# A nanobody against a CoA-binding domain-containing protein

The target, a CoA-binding domain-containing protein (possibly just one domain of it): MMKNKKTLLLGATTKTDRYAFRAINALTQKGHTVIAIGQNAGEVAGVKIHTKAIPVKNIDTVTLYLNPTRQRDYYNYIIEAQPKRVIFNPGTENPELYQLLELNNIEAEVACTLVLLATNQY

The starting nanobody: QVQLQESGGGLVQAGGSLRLSCAASGFTSSIDYAGWYRQAPGKEREFVALIFWNGMTSYADSVKGRFTISRDNAKNTVYLQMNSLKPEDTAVYYCARADLDGQPLELYWGQGTQVTVSS

Folding the sequences together gives this model.
């Protein structure tokens, strides 16, 4: 079992062909606690999808499944969560947010969450 | 059947350069994900560099500024240019390719190429 890295996943969905859906399953299977926020309520692998930014604490990692435009609604939420890192999955790269993270001493990691899990690099 | 073969490893003096290649066969789509990993004796395999389908790259802190990942889609080949090599870069280097749309995710590994950096 990997060390539990409590994960805030933004852009959650119940659509089974989406990377975010697959990531919630993979994270949970690897023993990570997941807080999921998305546009539509639902549940994936026992993880409830919240439709509003709920209060969070002790977040190790934020993983993004939102395009840069949608990320703008979450800048303050991400900074206030004070994660050790934010993972930018393919298609979510956002230099504007990289700068905000750097100013707040939060690591920006360009990676694929699924590949990190599959390679034991999460 | 996807097969990956690394080449370009060898013995090099500290401060020198090597270029690793990772050629794929049986892979019918463009490169979604390619990565380089390395494993020194007695250590766990560690990430070195990645490149995505959209051309975005990322590097381990220990190699930033010294290593460059690139690709040639026409040759179905991924490269790792390693400059300013240090003895701590000594390891077996593995390339990995992934089909990100696969369910489950399909991750393929090469057999590795030895890089040895002498002081």
């Amino acid at each position: 079992m990997m060390k539990n890295k409590k994960t805030l996943l933004l852009g959650a969905t119940t659509k089974t062909d989406r990377y975010a859906f697959r990531a919630i399953n993979a994270l949970t299977q690897k023993g990570h606690t997941v807080i999921a926020i998305g546009q539509n309520a639902g549940e994936v692998a026992g993880v409830k999808i919240h439709t509003k930014a709920i209060p969070v604490k002790n977040i190790d990692t934020v993983t993004l499944y939102l395009n840069p435009t949608r990320q703008r609604d979450y800048y303050n939420y991400i900074i206030e969560a004070q994660p050790k890192r934010v993972i930018f999955n393919p298609g979510t790269e956002n230099p504007e947010l990289y700068q905000l993270l750097e100013l707040n001493n939060i690591e920006a990691e360009v990676a694929c969450t699924l590949v990190l899990l599959a390679t034991n690099q999460y | 059947q996807v097969q990956l073969q690394e080449s370009g490893g060898g013995l090099v003096q500290a401060g020198g350069s090597l270029r690793l290649s990772c050629a794929a066969s049986g892979f019918t789509s463009s490169i979604d994900y390619a990565g380089w990993y390395r494993q020194a004796p007695g250590k766990e395999r560690e990430f070195v560099a990645l490149i995505f389908w959209n051309g975005m790259t990322s590097y381990a802190d220990s190699v930033k500024g010294r290593f460059t990942i690139s690709r040639d889609n026409a040759k179905n080949t991924v490269y790792l240019q390693m400059n300013s090599l240090k003895p701590e870069d000594t390891a077996v280097y593995y390339c990995a390719r992934a089909d990100l749309d696969g369910q489950p995710l399909e991750l393929y590994w090469g057999q590795g190429t030895q890089v040895t950096v002498s002081s």

The site combined target helix residues (Y19, R22, L114, V115, A118, T119) with loop residues (including P90, E93, A111, C112, Q121) and V110 on a strand. The nanobody's CDR2 loop covered the region around target P90 and A111, CDR3 lay against the helices, CDR1 reached target V115, and the framework met target T119 and Q121.

All structures and binding effects here came from computation, and none was tested by experiment. Residues belong to the nanobody unless marked as the target's, and numbering is sequential along each chain, with no antibody scheme applied. Each mutant was made from, and compared with, the baseline: the best design up to that point.

## CDR3 along the target's C-terminal helix

L105→Y replaced a CDR3 leucine that rested against target L114. Predicted binding was greatly reduced. The mutant could not be placed reliably on the target, so no contacts explained the loss, although a rigid ring with a polar tip may have suited this nonpolar spot poorly.

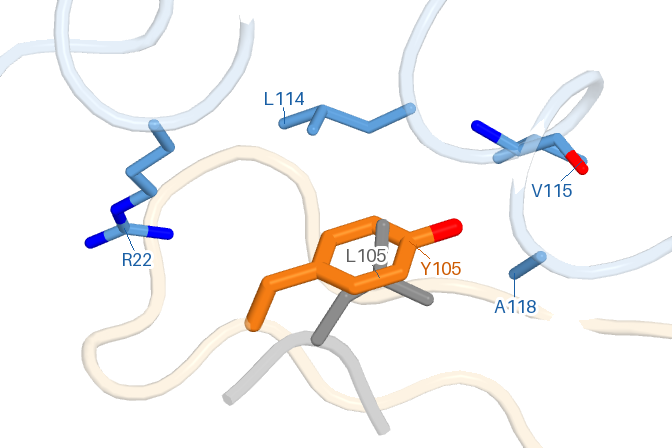
L105→Y beside target R22, L114, V115 and A118, with the old side chain gray, the new one orange and target residues blue. Only one of the repeated predictions is pictured each time, with dashes for its possible hydrogen bonds; the text goes by what most predictions agree on, which may be fewer bonds.

L107→F changed the nearby leucine that lay against target A118 and T119. This mutant was predicted to bind much more weakly. Its position on the target was also uncertain. Phenylalanine is hydrophobic too, which suggested that leucine's branched shape mattered.

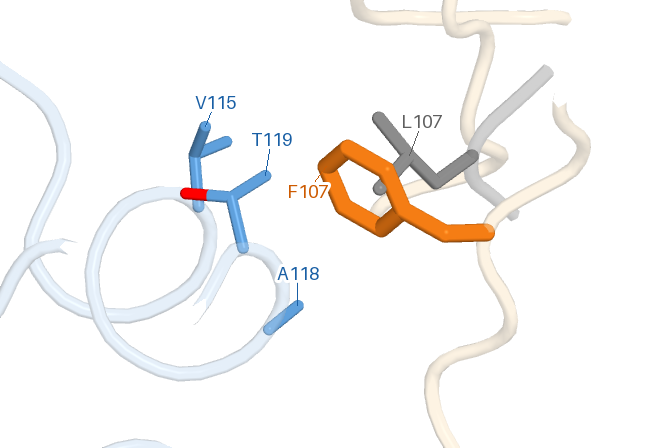
L107→F with target V115, A118 and T119.

## CDR1 and CDR2

I31→N altered a CDR1 isoleucine that had no consistent contact with the target. Predicted binding was greatly improved, and the mutant became the baseline. N31 only grazed target Y19, while L50 lost contact with target A111 and N54 lost its hydrogen bond to target E93. These changes did not explain the gain; perhaps a polar side chain better suited the edge of the interface.

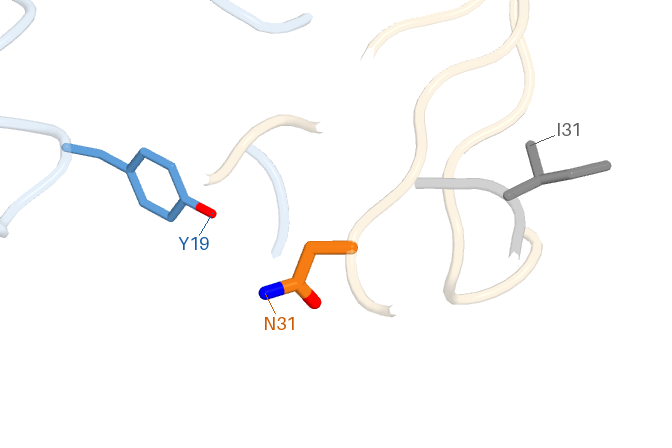
I31→N near target Y19, with the old binder laid onto the new pose.

In CDR2, F52→K exchanged a ring that sat against target P90, A111 and C112 for a flexible, positively charged chain. Predicted affinity was far lower. No dependable binding pose emerged, plausibly because lysine gave up the ring's packing and brought a charge onto a nonpolar patch.

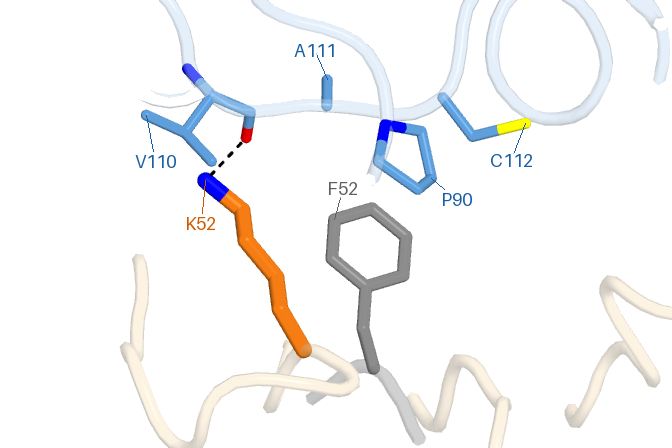
F52→K with target P90, V110, A111 and C112.

W53→G removed the neighboring tryptophan side chain, which only brushed target P90. The replacement was predicted to improve binding and was carried forward. G53 made no lasting contact, and in CDR3, L100 traded its packing against target Y19 for target C112. Shedding a bulky, little-used ring may have let the loops settle better.

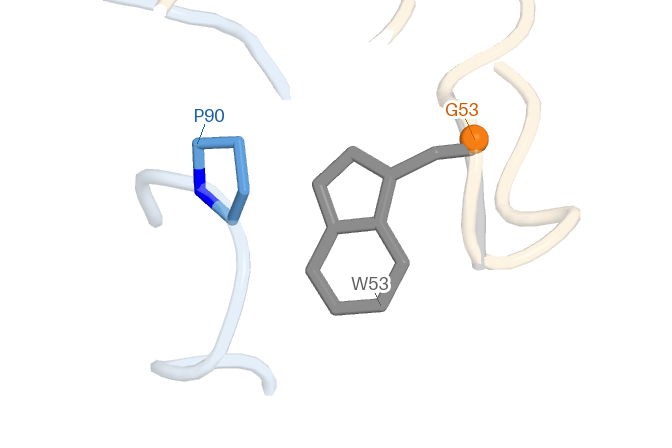
W53→G beside target P90.

M56→V shortened a CDR2 side chain that leaned on target E93. The mutant was expected to be a stronger binder and became the baseline. Valine kept that contact, and L107 regained a contact with target A118 that had lapsed. A compact, branched residue may have done methionine's job with less flexibility to lose on binding.

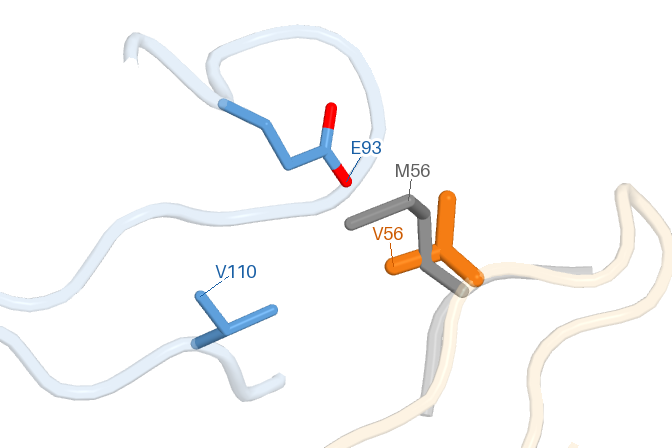
M56→V with target E93 and V110.

S58→R replaced a small CDR2 serine that touched target V110 and hydrogen-bonded to its backbone. Predicted binding was sharply reduced. Arginine preserved both interactions and added packing and a salt bridge with target E109, but L50 came away from target A111 and L107 from target A118. Accommodating the long side chain probably shifted the nanobody, at a cost the salt bridge could not repay.

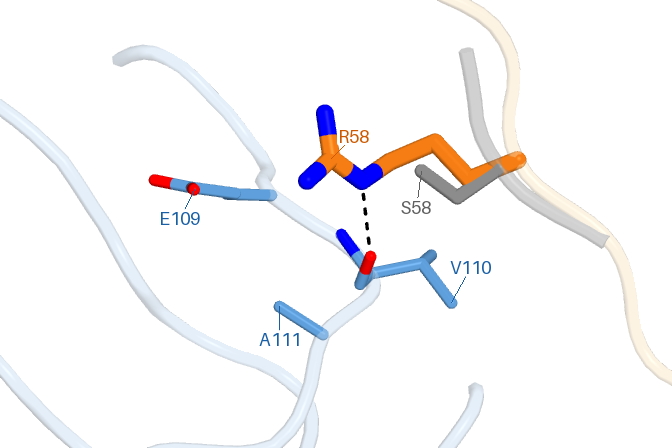
S58→R with target E109, V110 and A111.

F52→W enlarged the ring lying on target P90, A111 and C112. This was predicted to impair binding severely. Tryptophan reached the same residues and added a hydrogen bond to target E93, yet L50 lost target A111 and L100 lost target C112. Together with the lysine mutant, this suggested that the patch needed a nonpolar group of about phenylalanine's size.

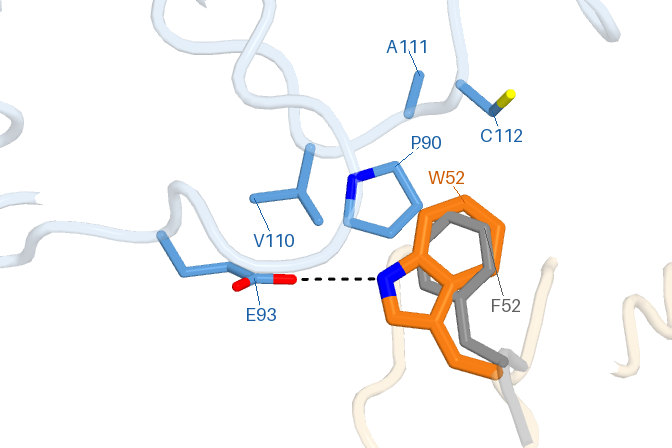
F52→W with target P90, E93, V110, A111 and C112.

L50→Y changed the CDR2 leucine that, in this baseline, again touched target A111. The mutant was expected to be a much weaker binder. Tyrosine held that contact, but in the framework Y37 lost its packing against target T119 and F47 its backbone hydrogen bond to target Q121. The larger ring may have pushed the framework away from the target.

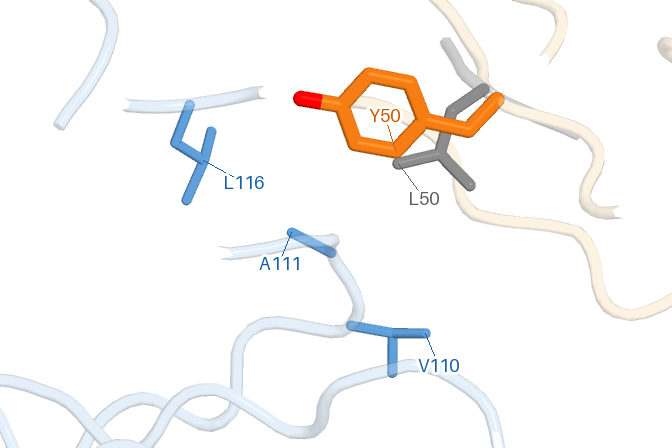
L50→Y with target V110, A111 and L116.

## CDR3 from target L114 to Y19 and R22

L105→D put a short, acidic side chain where leucine now contacted target L114 and V115. Predicted affinity was much lower. Aspartate only skimmed target L114 and A118, and the loop's contacts rearranged. P104 met target L114, and the backbone hydrogen bond of L100 moved from target R22 to target Y19. L100 also left target C112, and D101 lost its hydrogen bond to target Y19. Burying a charge is costly, which probably unsettled the loop.

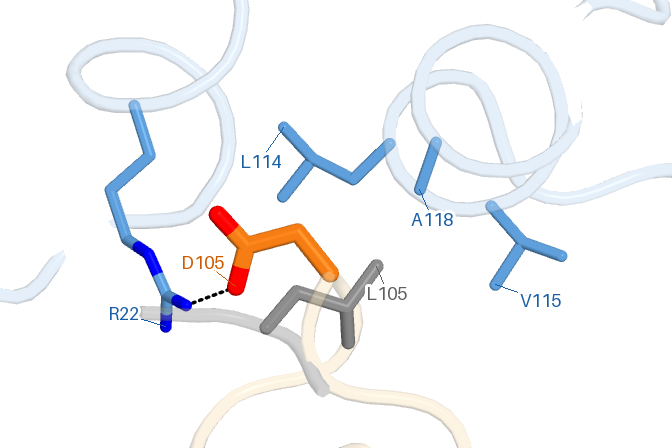
L105→D with target R22, L114, V115 and A118.

L105→W swapped the same leucine, on target L114 and V115, for the largest aromatic side chain. The mutant was predicted to bind more weakly, though the loss was milder than with tyrosine or aspartate. Tryptophan kept both contacts and reached target A118, while L107 lost target A118 and T119. It apparently supplied hydrophobic surface at its neighbor's expense. Size alone could not explain this position, since the smaller tyrosine had cost more, albeit in an earlier baseline.

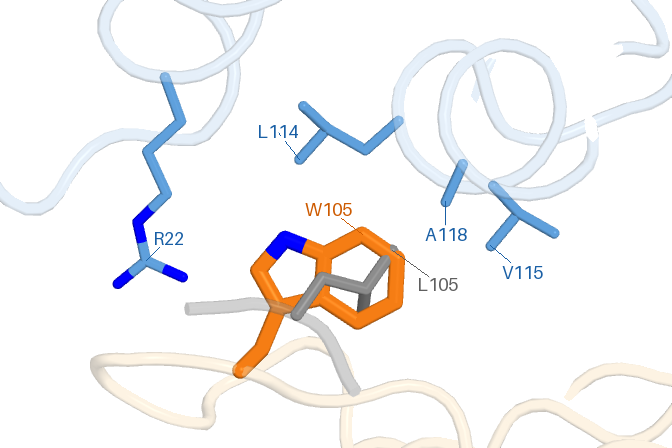
L105→W with target R22, L114, V115 and A118.

L100→Y replaced a leucine that touched target C112 and made a backbone hydrogen bond to target R22. Predicted binding was greatly reduced. Tyrosine retained both and spread onto target Y19, P90 and L114, but F47 lost its bond to target Q121 and L50 its contact with target A111. The extra local packing seemed to compromise the fit elsewhere.

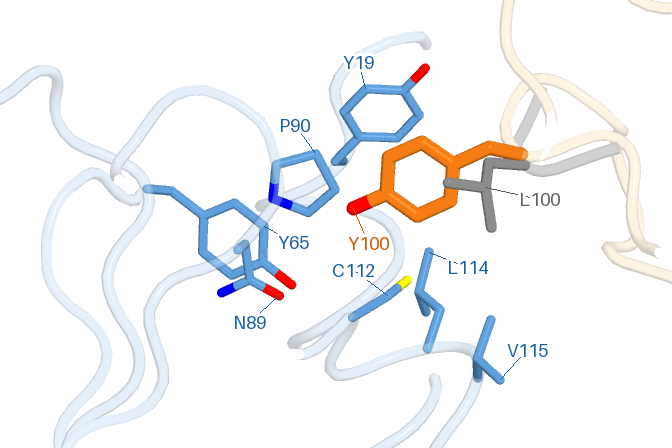
L100→Y among target Y19, Y65, N89, P90, C112, L114 and V115.

L107→G removed the side chain that covered target A118 and T119. The replacement was predicted to impair binding heavily, and the modeled complex was too uncertain to interpret. Glycine presumably left the helix uncovered and loosened the loop. With the phenylalanine result, this pointed to a need for a medium-sized aliphatic residue.

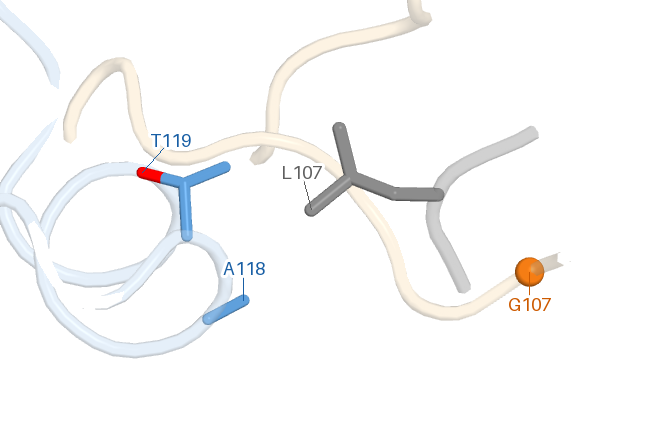
L107→G near target A118 and T119, with the mutant laid onto the earlier design's pose.

D101→I exchanged an aspartate that hydrogen-bonded to target Y19 for a nonpolar residue. Predicted affinity was lower. Isoleucine made only glancing contact with target Y19 and R22, although L100 regained its packing against target Y19. The likely cost was the hydrogen bond, which an isoleucine side chain cannot make.

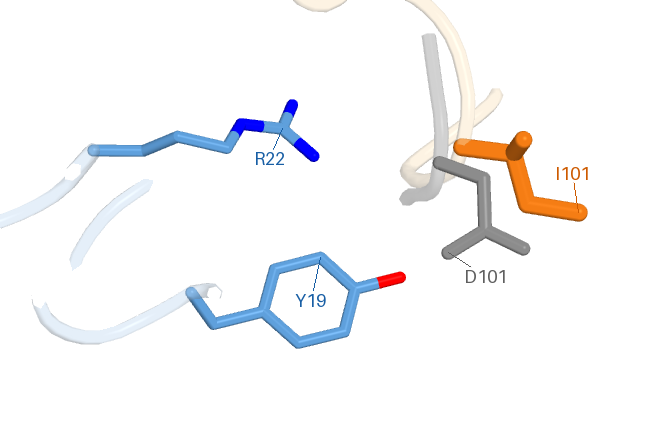
D101→I with target Y19 and R22.

G102→E added an acidic side chain to a glycine whose backbone hydrogen-bonded to target R22. Predicted binding was essentially unchanged, and the baseline was kept. The bond survived, as a main-chain interaction can when the side chain changes. Elsewhere, D61 came close to the like-charged target E107 without evident cost.

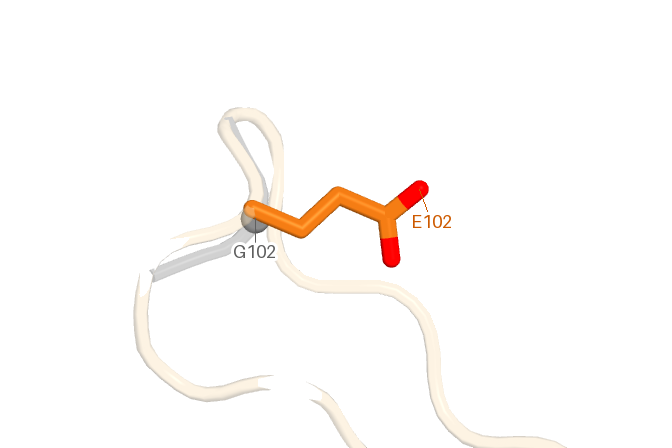
G102→E, with no target residue close enough to be drawn.

## The whole interface

The best design carried I31→N + W53→G + M56→V and was predicted to bind far more tightly than the starting nanobody, with a confidently modeled interface. In that model, N31 formed a hydrogen bond to target Y19.

Its sequence: QVQLQESGGGLVQAGGSLRLSCAASGFTSSNDYAGWYRQAPGKEREFVALIFGNGVTSYADSVKGRFTISRDNAKNTVYLQMNSLKPEDTAVYYCARADLDGQPLELYWGQGTQVTVSS

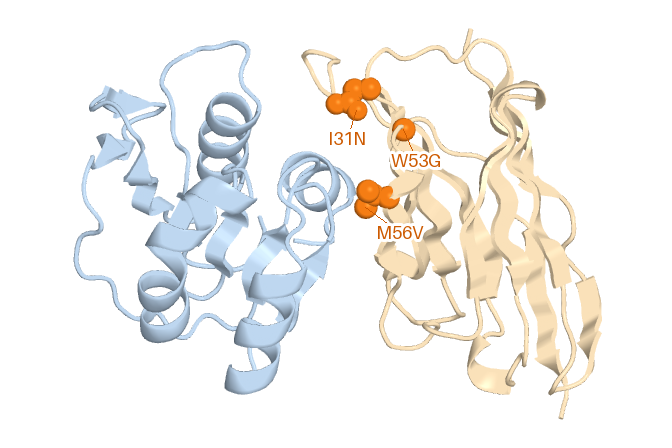
The final complex, with the target pale blue, the binder pale orange and the side chains that differ from the start as orange spheres.

The predictions favored a closely fitted hydrophobic center: phenylalanine at 52 against target P90, A111 and C112, and leucines at 50 (target A111), 100 (target C112), 105 (target L114 and V115) and 107 (target A118 and T119). Around it they favored short polar side chains, with N31 and D101 bonding to target Y19 and S58 to the backbone of target V110. Target R22 was held by backbone bonds from positions 100 and 102, the latter accepting either glycine or glutamate. Y33, Y37, R45, F47, Q103 and W109 also contacted the target but were never varied.

Smaller residues were preferred at 53 and 56, namely glycine and valine. The predictions argued against charge at 52 or 105, a bigger ring at 52, aromatic rings in place of the interface leucines, arginine at 58, and loss of the side chain at 107 or the hydrogen bond at 101. Bulkier residues often gained contacts of their own while others disappeared, and the predictions favored preserving the fit across the whole interface.